# Nanobody design against transcription elongation factor GreB

Target, GreB: MSTNIITTEGHAALKKELDHLWRVYRPEITQKVTWAASLGDRSENADYQYNKKLLREIDRRVRYLRKRLEDVKVVDYSPQQEGKVFFGAWVDIENDDGEQLRFRIVGYDEIHGRNDYISIDSPMARALLKKEEGDEVVVHTPTGEATWYVNRISYLGSDAQ

Starting nanobody, numbered sequentially along the chain: QVQLVESGGGLVQAGGSLRLSCAASGLDFSIYDMGWFRQAPGKEREFVAAISIGGSTEYADSVKGRFTISRDNSKNTQYLQMNSLKPEDTAVYYCAAFERVKRGSRAIIWYWGQGTQVTVSS

Here is the predicted structure of the unmutated complex.
């Protein structure tokens, strides 16, 4: 089912988001709601409704992040992973047509907003686990089978270069 | 070990309806986008409809407004309701489990069904 693991960087990012929402953003929006409510008939109903809705969204996100941070386990790099596709790896693959894909295999909680992260639970990530450079993954296309080759595996956090 | 099995095909008069089903076994239905493709004799297999993990749907222009795709993850089954059928809809229809690894990438078909024949007589 779901794998409740996360990279060190991903965990820090979730915690940073939670801290910002709780300590900075929520108090700001709460003040706007309180101010709008104190104006009575003179306050614009749209401002009150907008900020009240936003506060609900913030509270929903805070509740979600707290639960996820309680549930996830940080999985760090270990030397035994080197040379093989494991959690946290950047992987470059190429098919017979020369199409190239580059992505990082991360936890479910880390993939939002990035096009170059894929979940450890995704079909491609599952097919790549434990593969080495030069290994193959066979997939189907509308015209037949295609082979993807593992060109490179890296655990350095390189968005580099 | 993984199987996608289509059913519900057959012969139908133009203007009629059919409902195709595709039952999956040996795979976690919830992590795949699902779809339907079709192939008429002498032609290339072409996209018909898709439904994402999140339930978003996409249709080929030739079937929009006539076909409806749906999925039931609890039954590991997807469906294609085909209404207002035309002779040009005649083809073997294939179920597919697929993935777009990244936004903008081409679909990777992980598994195909064996196909079910749909024949629309005029």
């Amino acid at each position: 089912m779901s794998t409740n693991i996360i990279t060190t960087e991903g965990h820090a990012a979730l915690k940073k988001e939670l801290d910002h929402l709780w300590r900075v953003y929520r108090p700001e929006i709460t003040q706007k709601v309180t101010w709008a409510a104190s104006l009575g008939d003179r306050s614009e109903n749209a401002d009150y409704q907008y900020n009240k809705k936003l506060l609900r969204e913030i509270d929903r996100r805070v509740r979600y992040l707290r639960k996820r941070l309680e549930d996830v386990k940080v999985v760090d790099y270990s030397p035994q992973q080197e040379g093989k596709v494991f959690f946290g790896a950047w992987v470059d693959i190429e098919n017979d047509d020369g199409e190239q894909l580059r992505f990082r295999i991360v936890g479910y909680d880390e993939i939002h907003g990035r096009n170059d992260y894929i979940s450890i639970d995704s079909p491609m990530a599952r097919a790549l686990l434990k593969k080495e450079e030069g290994d193959e993954v066979v997939v189907h296309t509308p015209t037949g089978e295609a082979t993807w080759y593992v060109n490179r595996i890296s655990y350095l956090g390189s968005d580099a270069q | 070990q993984v199987q996608l099995v289509e059913s519900g095909g057959g012969l139908v008069q133009a203007g009629g309806s059919l409902r195709l089903s595709c039952a999956a076994s040996g795979l976690d239905f919830s992590i795949y986008d699902m779809g339907w493709f079709r192939q008429a004799p002498g032609k290339e297999r072409e996209f018909v409809a898709a439904i994402s993990i999140g339930g978003s749907t996409e249709y080929a222009d030739s079937v929009k407004g006539r076909f409806t795709i749906s999925r039931d993850n609890s039954k590991n089954t997807q469906y294609l309701q085909m209404n207002s059928l035309k002779p040009e809809d005649t083809a073997v229809y294939y179920c597919a489990a697929f993935e777009r690894v990244k936004r903008g990438s081409r679909a990777i078909i992980w598994y195909w069904g064996q196909g079910t024949q749909v024949t629309v007589s005029s």

All structures and effects on binding here are computed rather than measured, and reflect how a prediction rates each interface.

## CDR3 and the target's Asn115

The first trial, Y111T, replaces a CDR3 tyrosine that has no consistent contact with GreB. If it is introduced, binding is predicted to weaken sharply. The mutant cannot be placed reliably on the target. Contacts do not explain this, though the ring may help support the loop. The starting design remains the template, meaning the best design so far, on which each mutation is made.

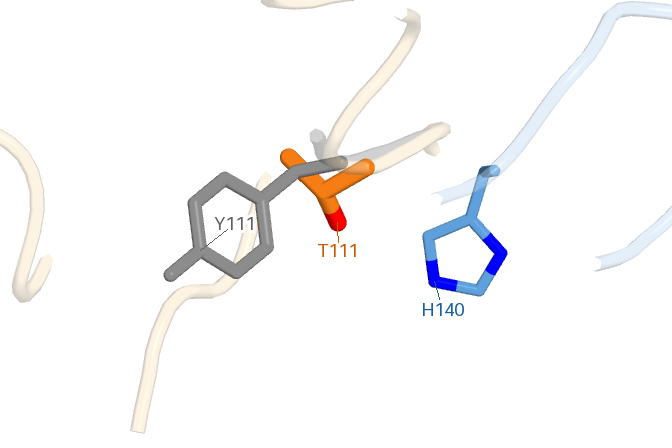
Y111T overlaid on the template's pose near target His140, with the old side chain gray, the new one orange and the target blue. Throughout, dashed lines are the polar contacts of just the one model drawn; the text follows the consensus of the predictions, so the two can differ.

Consider R103Y, at a CDR3 arginine that rests against target Asn115 and hydrogen-bonds to it through the binder's backbone. Relative to the template, predicted affinity is greatly lowered. No dependable binding arrangement emerges, and the mutation is dropped. Tyrosine could in principle make the same backbone bond, so arginine's charge or flexibility probably matters.

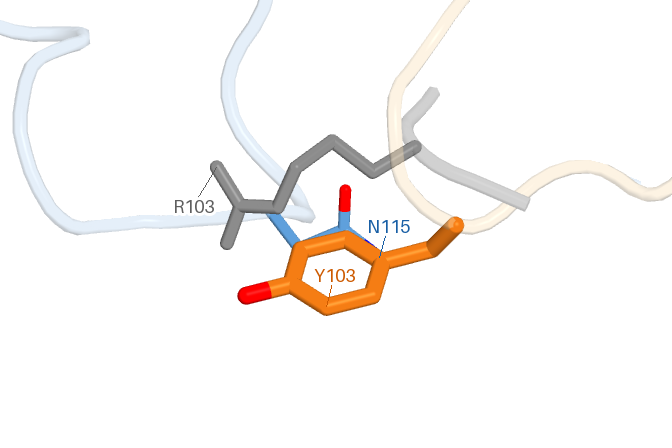
R103Y overlaid on the template's pose, beside target Asn115.

## CDR1 at the target's Pro123 and Arg126

I31L alters a CDR1 isoleucine that lies against Pro123 and Arg126 in a target helix. I'd call it neutral for predicted binding, and the template stays. Leu31 touches target Asp121 instead, and the salt bridge from binder Asp28 to target Arg126 disappears. Either the new contact offsets the losses, or the lost contacts contribute little.

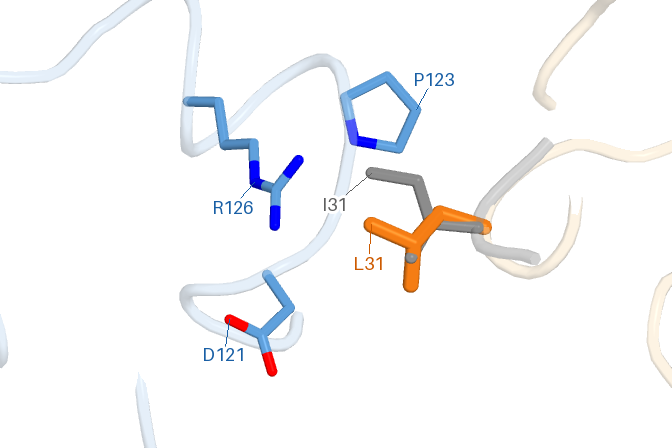
I31L with target Asp121, Pro123 and Arg126.

## CDR3 along the target's strands

K102G removes a side chain from a residue that hydrogen-bonds to the backbone of target Arg102 and leans on target Asn115. With K102G, modelled binding weakens, so lysine stays. Glycine only grazes target Leu101, Arg102, Phe103 and Asn115, and the nanobody shifts. Binder Ile53 reaches target Tyr108 and Ile111, and binder Glu99 hydrogen-bonds to target Ser122, but binder Asp28 and Ile31 lose their contacts with the helix. Lysine likely helps hold the loop in register.

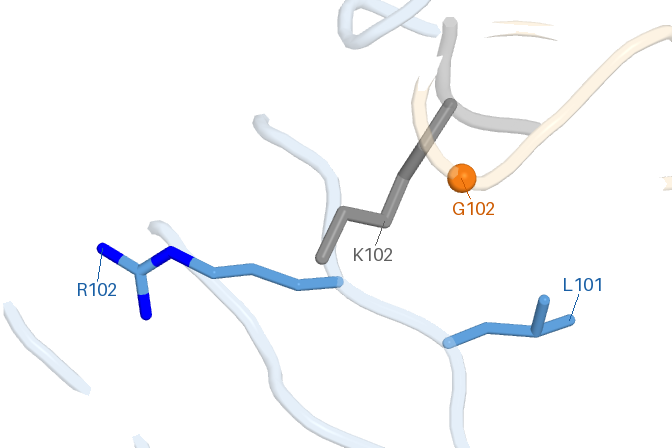
K102G near target Leu101 and Arg102, with the template overlaid on the new pose.

I108R puts a charge where binder Ile108 nestles against target Val139 and Trp148. Should it be adopted, the target is expected to be held far more weakly. The prediction finds no convincing complex, and isoleucine is kept. This nonpolar patch probably cannot repay the cost of stripping water from arginine.

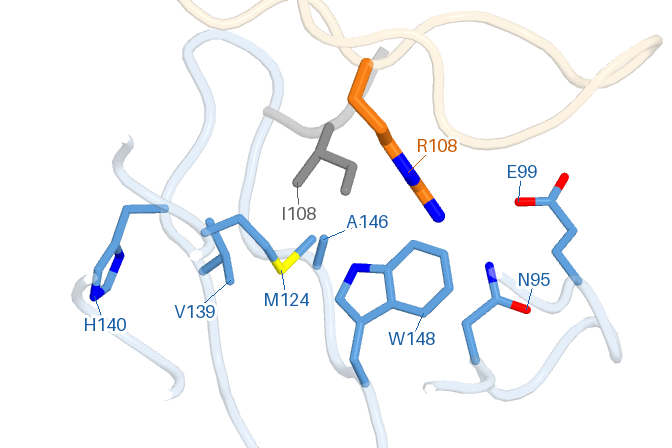
I108R among target residues including Glu99, Met124, Val139 and Trp148.

R106K exchanges one positive side chain for another where binder Arg106 just brushes target Glu99. Carrying R106K, the binder is improved in predicted binding, and it becomes the template. Lys106 makes the same glancing contact with target Glu99, so the contacts offer no explanation for the gain.

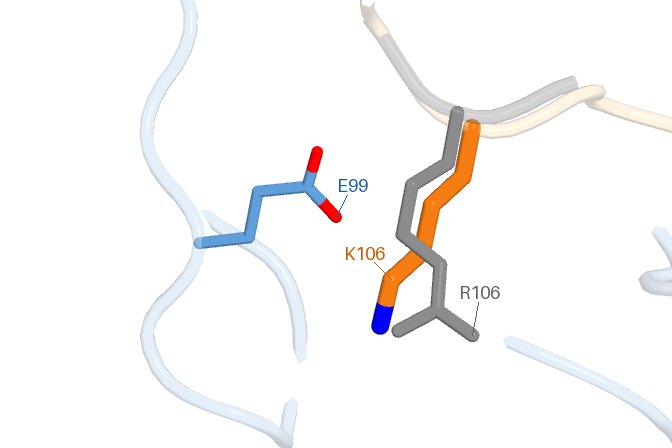
R106K beside target Glu99.

K102F places an aromatic ring at binder Lys102, which in this template sits against target Asn115. If it is introduced, binding is predicted to fall steeply. The mutant has no trustworthy placement and is set aside. Since glycine also does worse here, the position seems to favor lysine's combination of reach, flexibility and a charged tip.

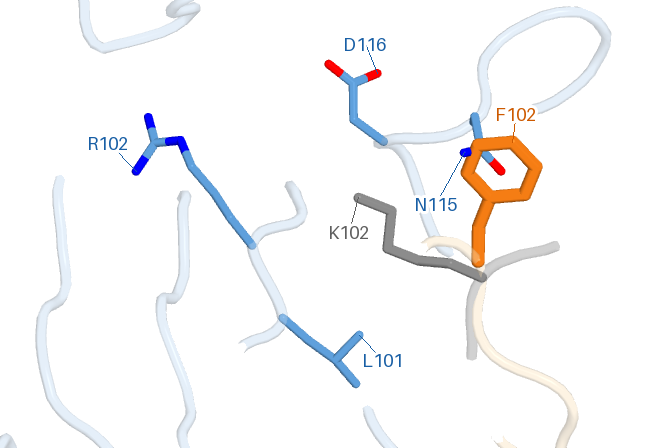
K102F overlaid on the template's pose, with target Leu101, Arg102, Asn115 and Asp116.

Consider A107T, at a binder alanine with no lasting target contact. Computed affinity drops far below the template's, and alanine stays. Thr107 makes no lasting contact either, but the loop around it changes. Binder Val101 leaves target Leu101 and Met124, binder Arg103 trades its backbone bond to target Asn115 for simple packing, and binder Lys106 gains a salt bridge to target Glu99. The branched threonine may distort CDR3, costing more than the salt bridge returns.

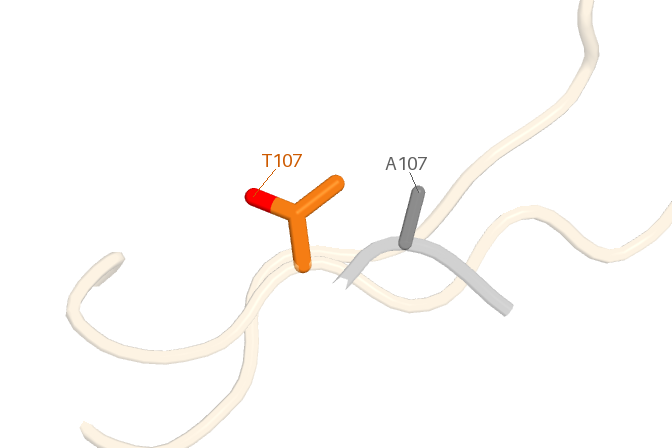
A107T, with no target residue near enough to draw.

## CDR3 and CDR1 around the target's helix

W110K replaces the binder tryptophan that spans Pro123, Met124 and Ala127 on the target's helix and Val137 and Val139 on its strand. I'd call it a heavy loser for predicted binding. No reliable docking remains, and the template is unchanged. A slender, charged lysine is presumably a poor cover for this broad hydrophobic surface.

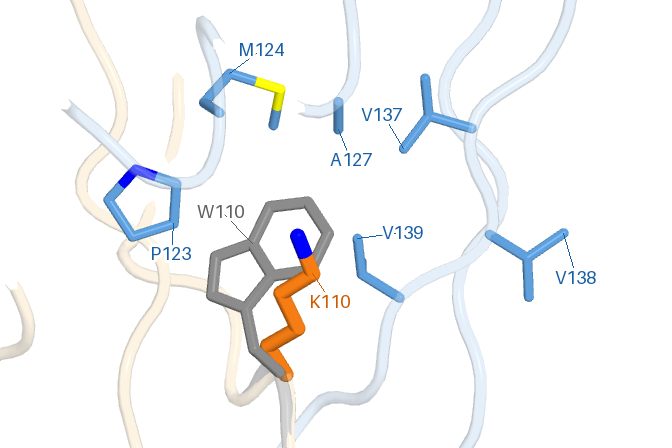
W110K overlaid on the template's pose, facing target Pro123, Met124, Ala127, Val137 and Val139.

I31V trims a carbon from binder Ile31, which touches target Pro123 and Arg126. With I31V, modelled binding improves, and the template now carries R106K/I31V. Val31 keeps the contact with Pro123 and gives up the one with Arg126. Unlike leucine, valine retains isoleucine's branch next to the backbone, which may preserve the fit to the proline with less bulk, though no new contact accounts for the gain.

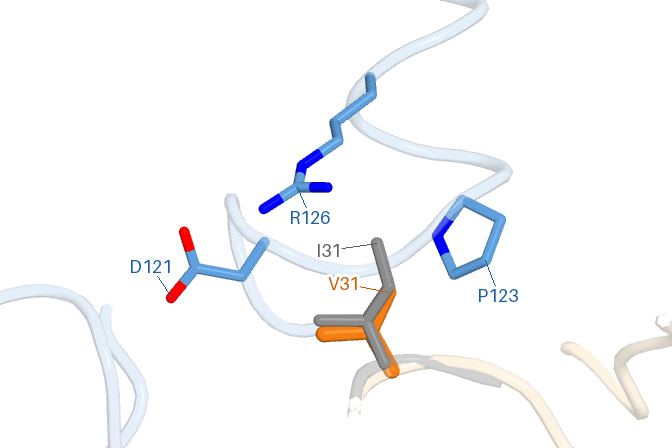
I31V with target Asp121, Pro123 and Arg126.

E99Y changes the binder's own Glu99, which lies against target Pro123 and Met124 and hydrogen-bonds to the Met124 backbone. Should it be adopted, the predicted hold on GreB is much weaker. The complex becomes uncertain, so glutamate is retained. A carboxylate suits the exposed backbone amides at the start of a helix, and a bulky tyrosine probably cannot take over that role.

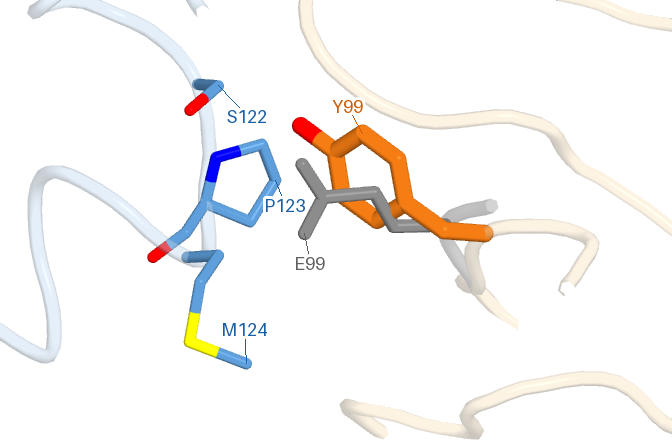
E99Y overlaid on the template's pose, with target Ser122, Pro123 and Met124.

## Backbone contacts at the target's His140 and Asn115

I109D alters binder Ile109, which forms a backbone-to-backbone hydrogen bond with target His140 and lies along His140, Thr141 and Pro142. Carrying I109D, the binder is severely impaired in computed binding. It finds no well-defined position, and the template stands. Aspartate is charged and favors extended strands less than isoleucine does, so it may undermine both the packing and the backbone pairing.

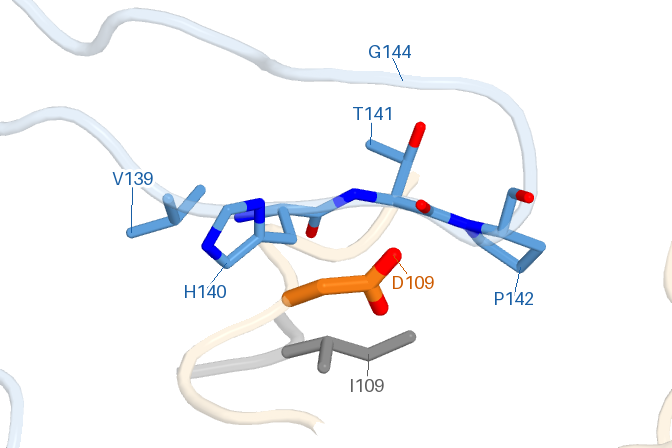
I109D overlaid on the template's pose, along target Val139, His140, Thr141 and Pro142.

R103Y is now tried on the R106K/I31V template, where binder Arg103 makes only its backbone hydrogen bond to target Asn115. If it is introduced here, binding is predicted to weaken greatly. Again no credible complex forms, and arginine stays. The same result in both backgrounds suggests that this side chain matters beyond its visible contacts, perhaps through loop shape.

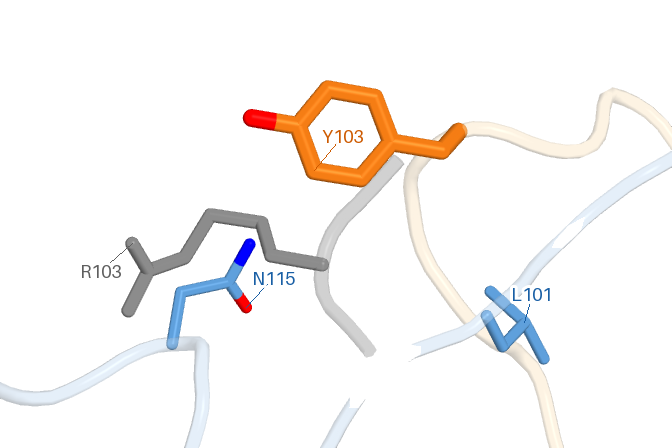
R103Y overlaid on the template's pose, near target Leu101 and Asn115.

## The target's Pro123 surface and acidic edge

Consider Y32V, which shrinks a CDR1 tyrosine resting on target Pro123. Relative to the template, predicted affinity is much lower, and the mutation is discarded. Val32 still meets Pro123, but the nanobody moves. Binder Leu27 reaches target Pro123, binder Ser30 reaches target Tyr108, and binder Val31 swaps Pro123 for target Ser119. Binder Glu99 and Phe37 lose target Pro123 and Pro142, respectively. The ring likely helps set the nanobody's orientation.

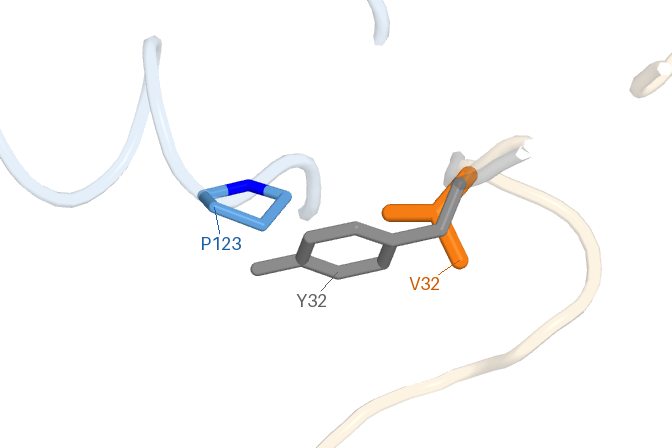
Y32V at target Pro123, with the template overlaid on the new pose.

K106R restores the starting residue at binder Lys106, which now lies against target Glu99. I'd call it neutral for modelled binding, so lysine stays. Arg106 forms a salt bridge with target Asp97 to no evident benefit, perhaps because water competes for an exposed ion pair. Lysine's earlier advantage does not show with Val31 present, so it may depend on the background.

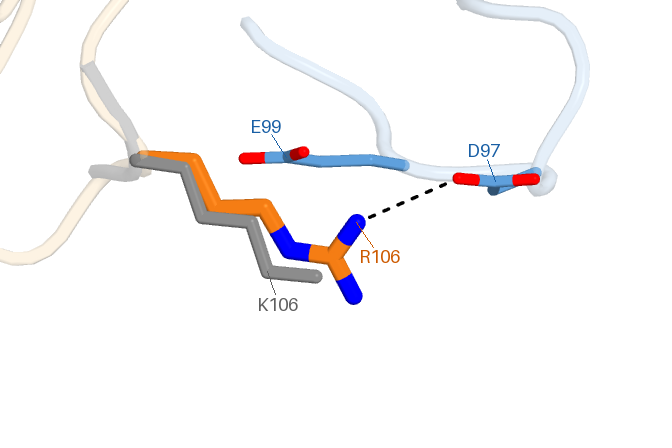
K106R with target Asp97 and Glu99.

W110S puts serine in place of binder Trp110, which covers target Pro123, Met124, Ala127, Val137 and Val139. With W110S, predicted binding weakens drastically. The mutant cannot be positioned with any certainty, and tryptophan stays. A small neutral residue fails as the long charged one does, which points to loss of the large hydrophobic ring as the shared cause.

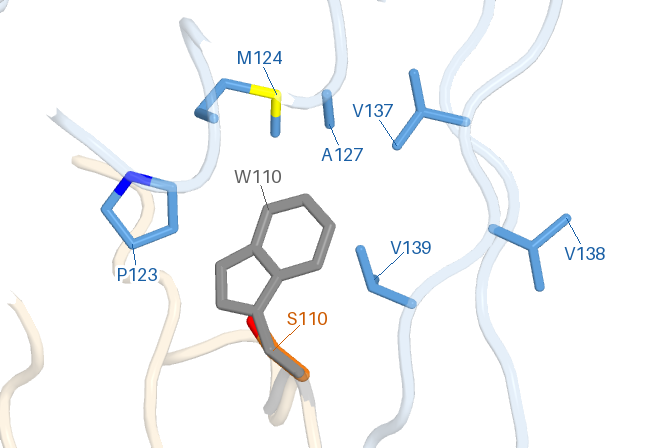
W110S overlaid on the template's pose, facing target Pro123, Met124, Ala127, Val137 and Val139.

## The whole interface

The best design overall carries I31V/R106K and is predicted to bind better than the start, with a confidently modelled interface.

Its sequence: QVQLVESGGGLVQAGGSLRLSCAASGLDFSVYDMGWFRQAPGKEREFVAAISIGGSTEYADSVKGRFTISRDNSKNTQYLQMNSLKPEDTAVYYCAAFERVKRGSKAIIWYWGQGTQVTVSS

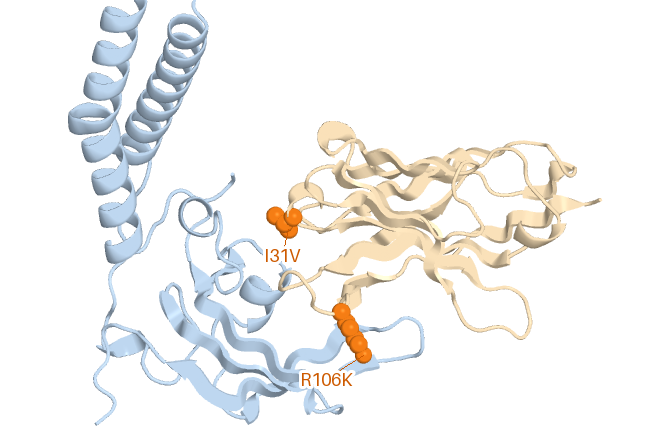
The final complex, with GreB pale blue, the nanobody pale orange and the I31V/R106K side chains as orange spheres.

The predictions favor a binder whose CDR3 covers the hydrophobic surface between GreB's helix and strands. That means a large aromatic at binder Trp110, a nonpolar side chain at Ile108 facing target Val139 and Trp148, and a strand-favoring one at Ile109 pairing with target His140. Binder Val101 and the framework residues Phe37 and Trp112 add packing, though none is tested directly.

Around this core, they favor binder Glu99 bonded to the backbone of target Met124, and long, positive side chains at binder Lys102 and Arg103 near target Asn115. In CDR1, they prefer a compact Val31 and an aromatic Tyr32 against target Pro123. Binder position 106 accepts lysine or arginine, with lysine ahead in one background.

They disfavor charge in the hydrophobic core, aromatic rings at binder positions 99, 102 and 103, and the smaller replacements tried at 32, 102 and 110. Binder Ala107 and Tyr111 are also best kept: neither steadily touches GreB, yet threonine at either position costs much of the predicted binding.